# Fitting a nanobody to the helices of a Fis-like protein

A binder at this site has to cover a nonpolar patch while living with the charges around it. The target, a putative Fis-like DNA-binding protein from Gammaproteobacteria, presents leucine, methionine, valine and tyrosine side chains on its helices, bordered by an arginine and several acids. The effects described here come from a structural model, so structures and outcomes alike are plausible but untested predictions.

Target sequence: MSTDGHLNPQLNRSGSSLTDGLEGDQRSTPIRRCVHSELRRYFDMLDGEEPSNLYRMVIRQAEDALLEAVMRECRGNQTRAANWLGISRGNLRNKLANLSKK

Starting nanobody: QVQLQESGGGLVQAGGSLRLSCAASGTTISIYDMGWYRQAPGKERELVAGITRGGFIGYADSVKSRFTISRDNAKNTVYLQMNSLKPEDTAVYYCAAIGDDPEGTKYWGQGTQVTVSS

Co-folded model of the target and the binder:
Amino acid sequence: MSTDGHLNPQLNRSGSSLTDGLEGDQRSTPIRRCVHSELRRYFDMLDGEEPSNLYRMVIRQAEDALLEAVMRECRGNQTRAANWLGISRGNLRNKLANLSKK
Amino acid sequence: QVQLQESGGGLVQAGGSLRLSCAASGTTISIYDMGWYRQAPGKERELVAGITRGGFIGYADSVKSRFTISRDNAKNTVYLQMNSLKPEDTAVYYCAAIGDDPEGTKYWGQGTQVTVSS
């Protein structure tokens, strides 16, 4: 397992260490920590194999959780849920159709 | 502790399919990342497929699109569907539960033999 901080080794080795500490404090929210923790374990489990579809994999889970929670609070009222979410009702309906394919 | 028992291995012709199962006892698998590994004679044990407790799935390049991992937490079981099998898939297949410790301790099953004849 490689644990070096070579995110940008040529450009800013020491800056990467310094900014990680500062940005971590300012950006460390529960949702961010959850994503980072899950991805760290996922990359460790892959043991060098290349991941694929990460964007969709992460975003789909967050979106599904958001939709489920808002729909529950709105008792299934799609117009109200769309307003709470800040998206169009048509957009919400499409996303809900994908959720039910689970 | 965690006890894992694989089943579903056997002899199959190239192009065929097998479904492996890994039944867990002594704990619930919902708190573990789970993986399938394989070891052919004279080779190191290698990752085939993994599924995190959060549902993230990954595959070794050699099996992508042919193998599918899934977990059923209610049955405390992990599956590996293997399609389009090739002779190079011949190996002992092991199920593993991956712990939360910093070292990533793995708890292994006894393994099941998969043999793909040409």
């Amino acid at each position: 397992m490689s644990t070096d901080g070579h995110l940008n080794p040529q450009l800013n080795r020491s800056g990467s260490s310094l900014t990680d500490g500062l940005e971590g404090d300012q950006r460390s929210t529960p949702i961010r920590r959850c994503v980072h923790s899950e991805l760290r374990r996922y990359f460790d489990m892959l043991d060098g194999e290349e991941p694929s579809n990460l964007y969709r994999m992460v975003i789909r889970q967050a979106e599904d959780a958001l939709l489920e929670a808002v729909m529950r609070e709105c008792r299934g009222n799609q117009t109200r849920a769309a307003n709470w979410l800040g998206i169009s009702r048509g957009n919400l309906r499409n996303k809900l159709a994908n959720l039910s394919k689970k | 502790q965690v006890q894992l028992q694989e089943s579903g291995g056997g002899l199959v012709q190239a192009g065929g399919s097998l479904r492996l199962s890994c039944a867990a006892s002594g704990t619930t698998i919902s708190i573990y990342d789970m993986g399938w590994y394989r070891q052919a004679p004279g080779k190191e044990r290698e990752l085939v497929a993994g599924i995190t407790r959060g549902g993230f799935i990954g595959y070794a390049d050699s099996v992508k699109s042919r193998f599918t991992i899934s977990r059923d937490n209610a049955k405390n079981t992990v599956y590996l569907q293997m399609n389009s099998l090739k002779p190079e898939d011949t190996a002992v297949y092991y199920c593993a539960a991956i712990g939360d410790d910093p070292e990533g301790t793995k708890y292994w099953g006894q393994g099941t033999q998969v043999t793909v004849s040409s």

Residues are numbered sequentially along each chain, without an antibody numbering scheme. Each round mutates the baseline, the best nanobody so far, and is compared with it.

## Around the target's Arg41 and Met45

Round 1 makes R53E in CDR2, where the binder's Arg53 lies against the target's Arg41 despite their shared charge. The mutation is predicted to destabilize the complex, and the variant has no reliable pose. Charge pairing would suggest the opposite, and the contacts do not explain the result.

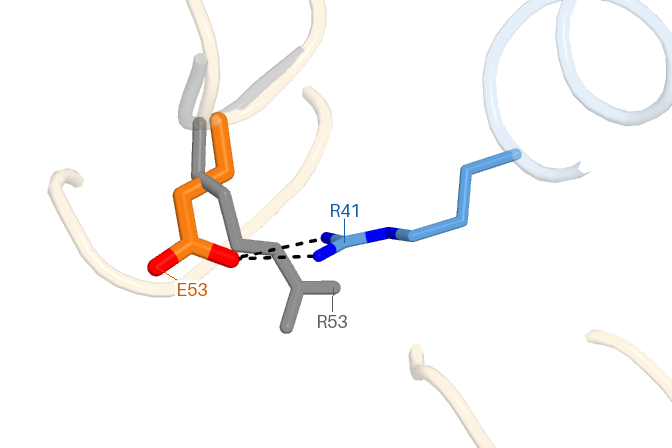
R53E beside the target's Arg41, with the old side chain in gray, the new one in orange and target residues in blue. Each close-up shows one of several predicted models, with close polar atoms joined by dashes; only those that persist from model to model count as bonds in the text.

Round 2 combines D33N+Y59I. Asp33 in CDR1 forms a salt bridge with the target's Arg41, while Tyr59 in CDR2 grazes the target's Leu46 and Glu49. The modelled interaction gets weaker, with no dependable placement. Losing the salt bridge may matter in this background, but the two mutations cannot be separated.

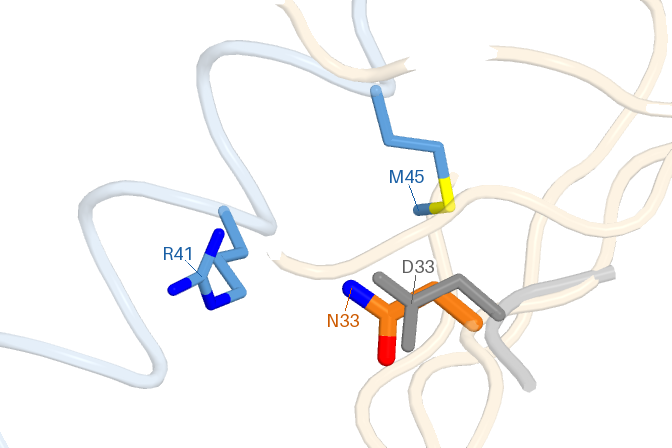
D33N with the target's Arg41 and Met45.

In round 3, F56E+I98W changes two nonpolar residues. Phe56 in CDR2 covers the target's Leu39, Tyr42, Met57, Val58 and Gln61, and Ile98 in CDR3 rests on the target's Met45. The pair is predicted to destabilize the complex, leaving the pose uncertain. Burying a carboxylate in an oily patch is probably costly, though the bulky tryptophan could also contribute.

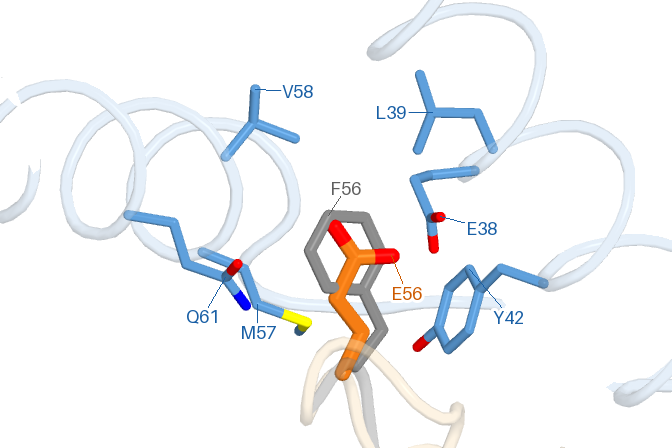
F56E laid onto the earlier pose, with target residues including Leu39, Tyr42, Met57 and Val58.

Round 4, G50Y+G55L, adds side chains to two CDR2 glycines that only brush the target, Gly50 at Met45 and Gly55 at Gln61. The modelled interaction weakens, and no clear pose emerges. Glycine fits tight spaces and allows unusual backbone angles, so either replacement might crowd or distort the loop.

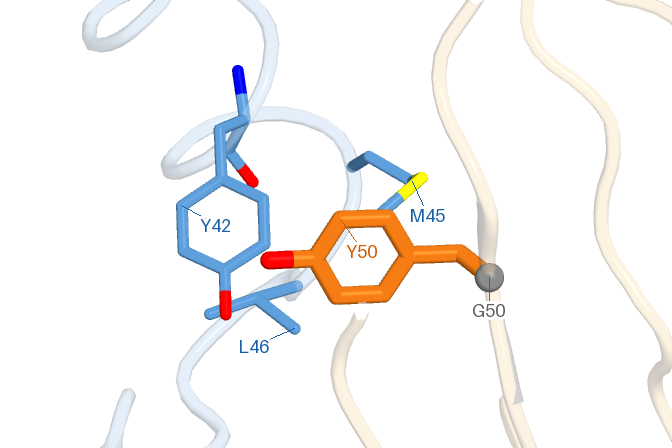
G50Y laid onto the earlier pose, near the target's Tyr42, Met45 and Leu46.

Round 5 makes I98E alone, replacing the isoleucine that rests on the target's Met45. This is predicted to destabilize the complex, and the nanobody cannot be placed reliably. A methionine side chain offers little to compensate a charge stripped of water, so this position likely needs a nonpolar residue.

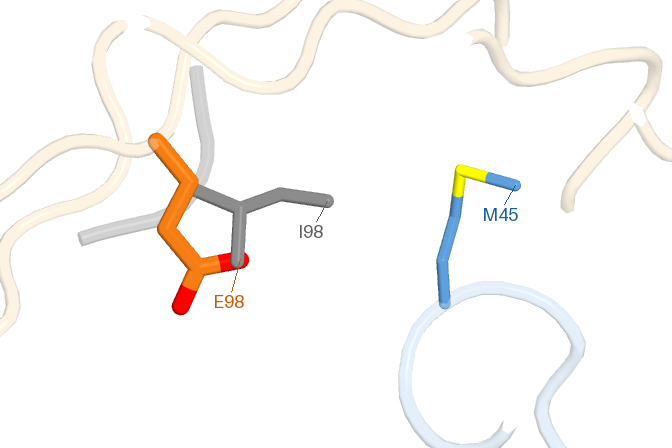
I98E next to the target's Met45.

## CDR2 and the surface around the target's Tyr42

Round 6 pairs R53N+G58Y. Arg53 leans on the target's Arg41, and Gly58 skims the target's Tyr42 and Leu46. The modelled interaction stays about as strong, and the baseline is kept.

The pose shifts, with Asn53 only grazing the target's Arg41 and Tyr58 settling on its Tyr42 and Met57. The binder's Asp33 gains packing on the target's Arg41 and Met45, and framework Tyr37 hydrogen-bonds to that methionine's backbone. Meanwhile the binder's Thr52, Gly54 and Phe56 lose the target's Tyr42, Gln61 and Leu39, respectively. Gains and losses seem to cancel.

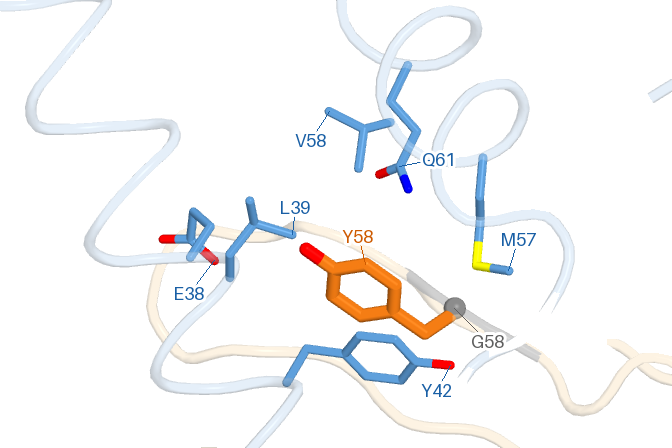
G58Y with the old binder laid onto the new pose, among target residues including Tyr42 and Met57.

Round 7 tries D33Y+T52M. Asp33 holds the salt bridge to the target's Arg41, and Thr52 in CDR2 sits against the target's Tyr42 and Met45. The predicted effect is to destabilize the complex, with no trustworthy pose. Two larger side chains may overfill this part of the interface, though neither is tested alone.

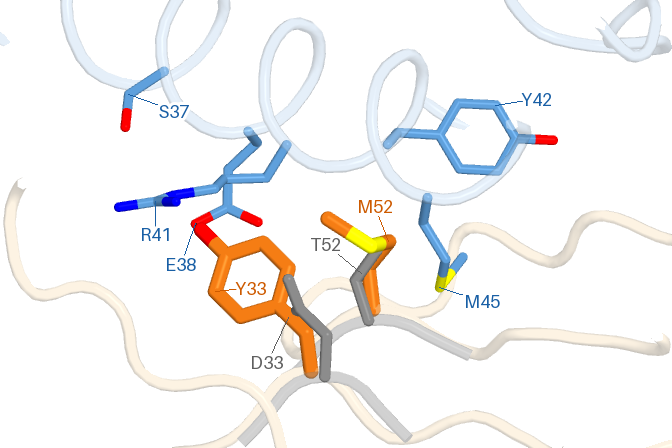
D33Y+T52M near the target's Glu38, Arg41, Tyr42 and Met45.

Round 8 makes F56L, changing the ring that spans the target's Leu39, Tyr42, Met57, Val58 and Gln61. The modelled interaction gets stronger, and this variant becomes the baseline. Leu56 keeps the target's Tyr42, Met57 and Val58 but gives up the other two. Leucine preserves the nonpolar character and may fit this particular pose more easily, although the contacts alone do not account for the gain.

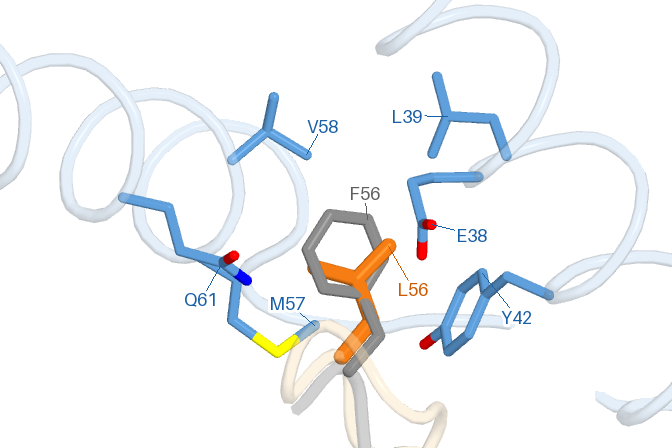
F56L with target residues including Leu39, Tyr42, Met57, Val58 and Gln61.

In round 9, G50Y+T52I alters Gly50, which brushes the target's Met45, and Thr52, which lies on the target's Tyr42 and Met45. The pair is predicted to destabilize the complex greatly, and the pose is unresolved. Tyr50 has now appeared in two unfavorable pairs, which suggests crowding, but losing the threonine hydroxyl could also matter.

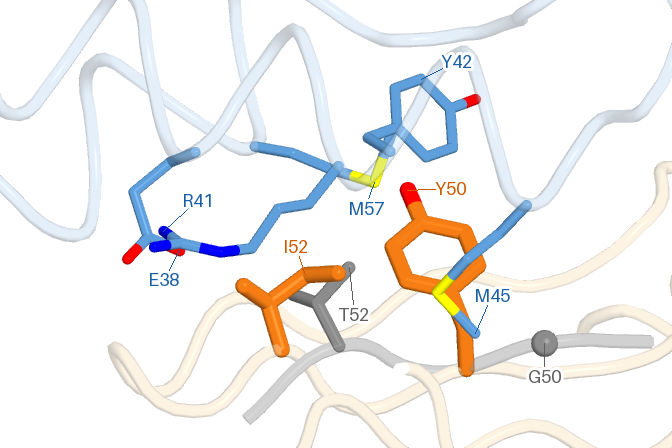
G50Y+T52I near the target's Arg41, Tyr42 and Met45.

Round 10 introduces G58S+Y59I. Gly58 lightly touches the target's Tyr42 and Leu46, and Tyr59 just reaches the target's Leu46, Glu49 and Glu50. The modelled interaction becomes much weaker, without a credible pose. Such faint contacts do not explain the drop, and size at position 58 is a poor explanation because round 6 accommodates a tyrosine there.

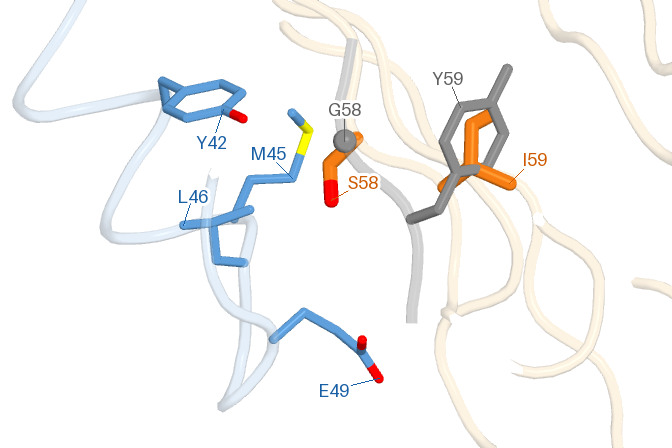
G58S+Y59I with the target's Tyr42, Met45, Leu46 and Glu49.

Round 11 adds two positive charges with G54K+G58R. The backbone of Gly54 in CDR2 hydrogen-bonds to the target's Gln61, and Gly58 skims the target's Tyr42 and Leu46. This is predicted to destabilize the complex severely, and no pose is well supported. Lysine might disturb the loop, or arginine might sit poorly against a largely nonpolar surface.

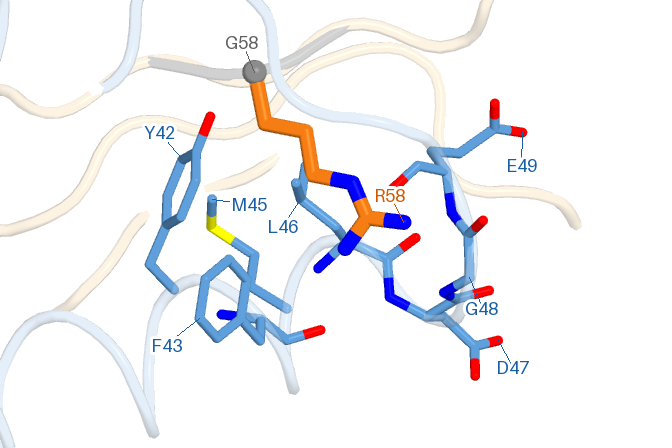
G58R laid onto the earlier pose, with target residues including Tyr42, Leu46 and Glu49.

Round 12 changes only the glycine that bonds to the target's Gln61, with G54R. The modelled interaction gets weaker. Arg54 lies against the target's Glu38 without forming a salt bridge. The binder's Asp33 and Tyr37 gain the same contacts as in round 6, but its Thr52 leaves the target's Tyr42 and Met45, and its Leu56 leaves that tyrosine too. A side chain at position 54 probably changes how CDR2 seats.

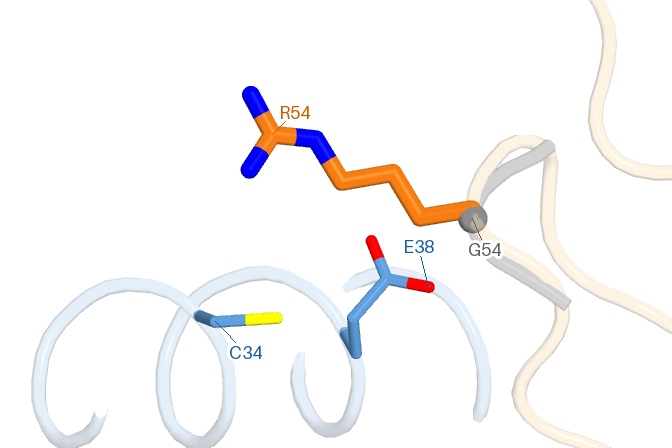
G54R with the old binder laid onto the new pose, near the target's Cys34 and Glu38.

Round 13 makes G50S at the glycine that grazes the target's Met45. The modelled interaction is essentially unchanged, so the baseline stays. Ser50 now contacts the target's Tyr42 and Met45, while the binder's Thr52 loses both. The binder's Asp33 and Tyr37 again gain their extra contacts, and its Gly54 loses the bond to the target's Gln61. A small side chain apparently fits here, but only trades one set of contacts for another.

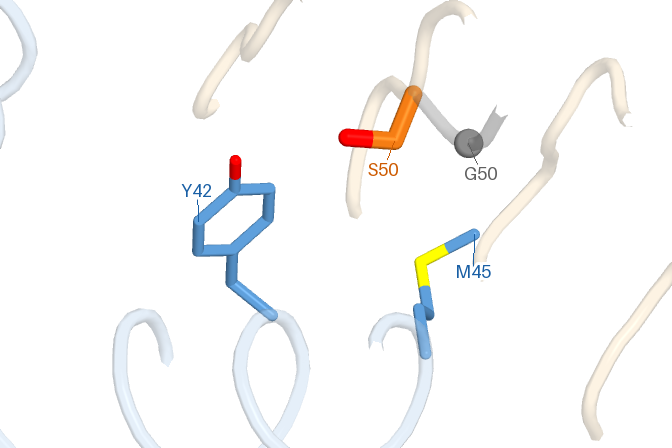
G50S with the target's Tyr42 and Met45.

## CDR1, CDR3 and the charged border

Round 14 combines D33N+G104R. Asp33 is salt-bridged to the target's Arg41, whereas Gly104 in CDR3 has no consistent contact. The pair is predicted to stabilize the complex and becomes the baseline.

Asn33 packs against the target's Arg41 and Met45, and Arg104 lies along the target's Asp44, forming a salt bridge. The framework contributes more as well: Tyr37 hydrogen-bonds to the backbone of the target's Met45, and Leu47 gains the target's Tyr42 and Met45. The binder's Thr52, Gly54 and Leu56 lose the target's Met45, Gln61 and Tyr42, respectively. The new salt bridge and a neutral residue beside methionine are both plausible benefits, but neither mutation can take the credit alone.

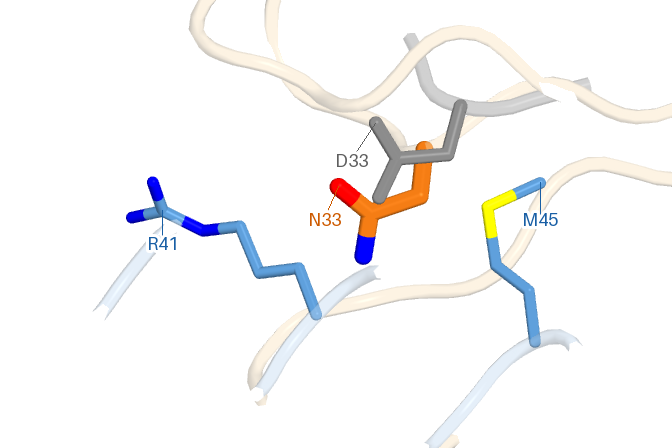
D33N with the target's Arg41 and Met45.

## CDR2 and the helices bearing the target's Glu38 and Met57

Round 15 makes L56A. In this baseline, Leu56 contacts the target's Glu38, Leu39, Met57 and Val58, and its backbone hydrogen-bonds to that glutamate. The modelled interaction gets far weaker, with no reliable pose. A methyl group probably cannot fill the patch, which marks this position as a likely hydrophobic anchor.

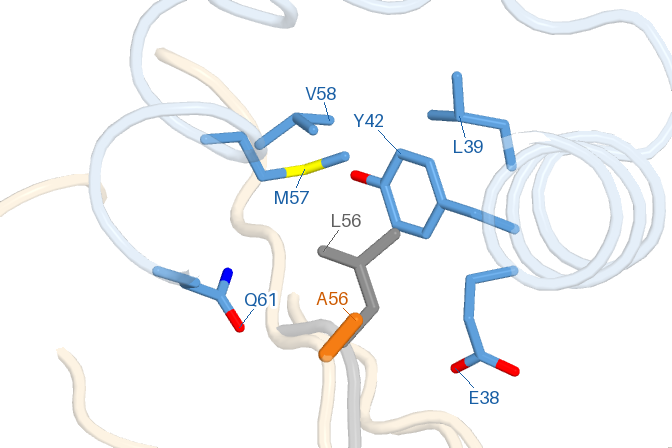
L56A laid onto the earlier pose, with target residues including Glu38, Leu39, Met57 and Val58.

Round 16 tests G54T+I98V. The backbone of Gly54 now bonds to the target's Glu38, and Ile98 still rests on the target's Met45. Together they are predicted to destabilize the complex. Thr54 hydrogen-bonds to the same glutamate and Val98 keeps the methionine, but the binder's Leu56 loses the target's Leu39. Threonine may nudge the anchor out of place, or the shorter valine may pack less well.

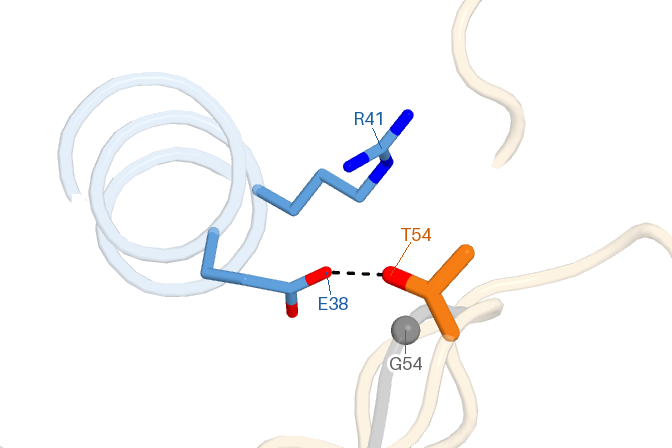
G54T near the target's Glu38 and Arg41.

Round 17 makes L56F+Y59I. Leu56 touches the target's Glu38, Leu39, Met57 and Val58, with a backbone bond to the glutamate, while Tyr59 grazes the target's Tyr42 and Ser52. The modelled interaction gets stronger, and both mutations enter the baseline.

Phe56 lacks that backbone bond but packs on all four residues, adding the target's Tyr42 and Gln61. Ile59 only brushes the target's Tyr42 and Met57. The ring may suit the interface as rearranged in round 14, though its contribution is not isolated. Context evidently matters: leucine is favored in round 8, and D33N+Y59I, unfavorable in round 2, is now part of the baseline.

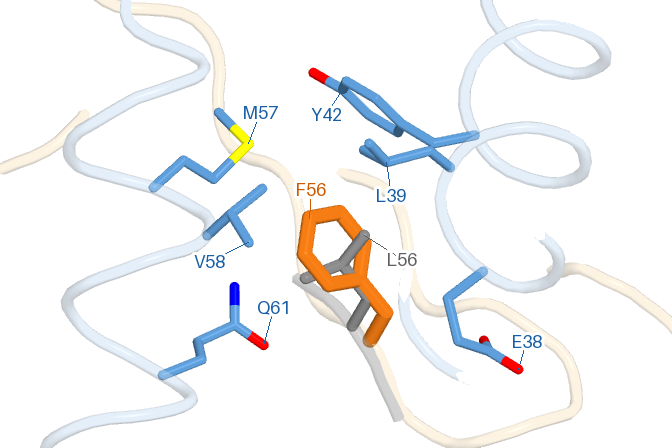
L56F with the target's Glu38, Leu39, Tyr42, Met57, Val58 and Gln61.

Round 18 tries G50D+G55L. Gly50 has a faint contact with the target's Met45, and Gly55 with the target's Glu38 and Gln61. The pair is predicted to destabilize the complex sharply, leaving no convincing pose. Aspartate may bury a charge where neutral serine is tolerated, and leucine, also present in round 4, may strain the loop.

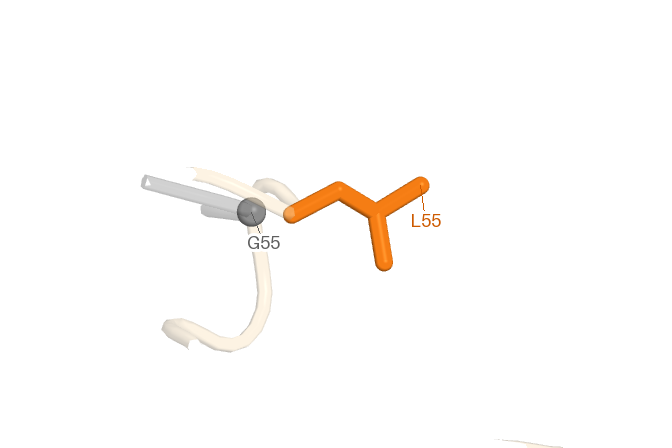
G55L laid onto the earlier pose, with no target residue close enough to be drawn.

## The interface as a whole

The best design comes from round 17 and differs from the start by D33N+Y59I+G104R, with position 56 back at phenylalanine. Its modelled interaction is much stronger than the starting one, although the predicted interface is only moderately certain.

Final nanobody: QVQLQESGGGLVQAGGSLRLSCAASGTTISIYNMGWYRQAPGKERELVAGITRGGFIGIADSVKSRFTISRDNAKNTVYLQMNSLKPEDTAVYYCAAIGDDPERTKYWGQGTQVTVSS

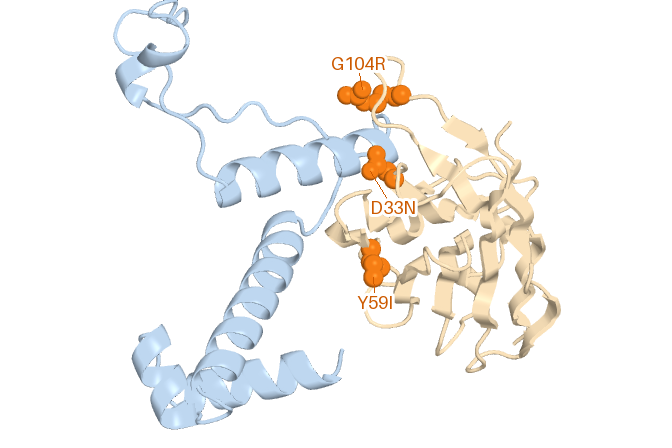
The final complex, with the target in pale blue, the binder in pale orange and the side chains that differ from the start as orange spheres.

The predictions favor a substantial nonpolar side chain at binder position 56, over the target's Leu39, Tyr42, Met57 and Val58. Whether leucine or phenylalanine serves better appears to depend on the rest of the design. They also favor mostly nonpolar packing around the target's Met45, with framework Leu47 and the binder's Asn33 against it, isoleucine retained at 98, and Tyr37 bonding to the target backbone.

At the border, the favored design matches charges through CDR3: its Asp100, Arg104 and Lys106 pair with the target's Arg41, Asp44 and Asp47, respectively. In CDR2, Thr52 hydrogen-bonds to the target's Glu38, and the backbone of Ile57 to the target's Gln61. Two like-charge pairs remain, the binder's Arg53 near the target's Arg41 and the binder's Glu46 near the target's Glu49.

The predictions argue most directly against alanine at binder position 56, glutamate at 53 or 98, and arginine at 54. Paired mutations suggest, less firmly, keeping glycine at 55, keeping 50 small and neutral, and avoiding extra bulk at 52 or an acid at 56.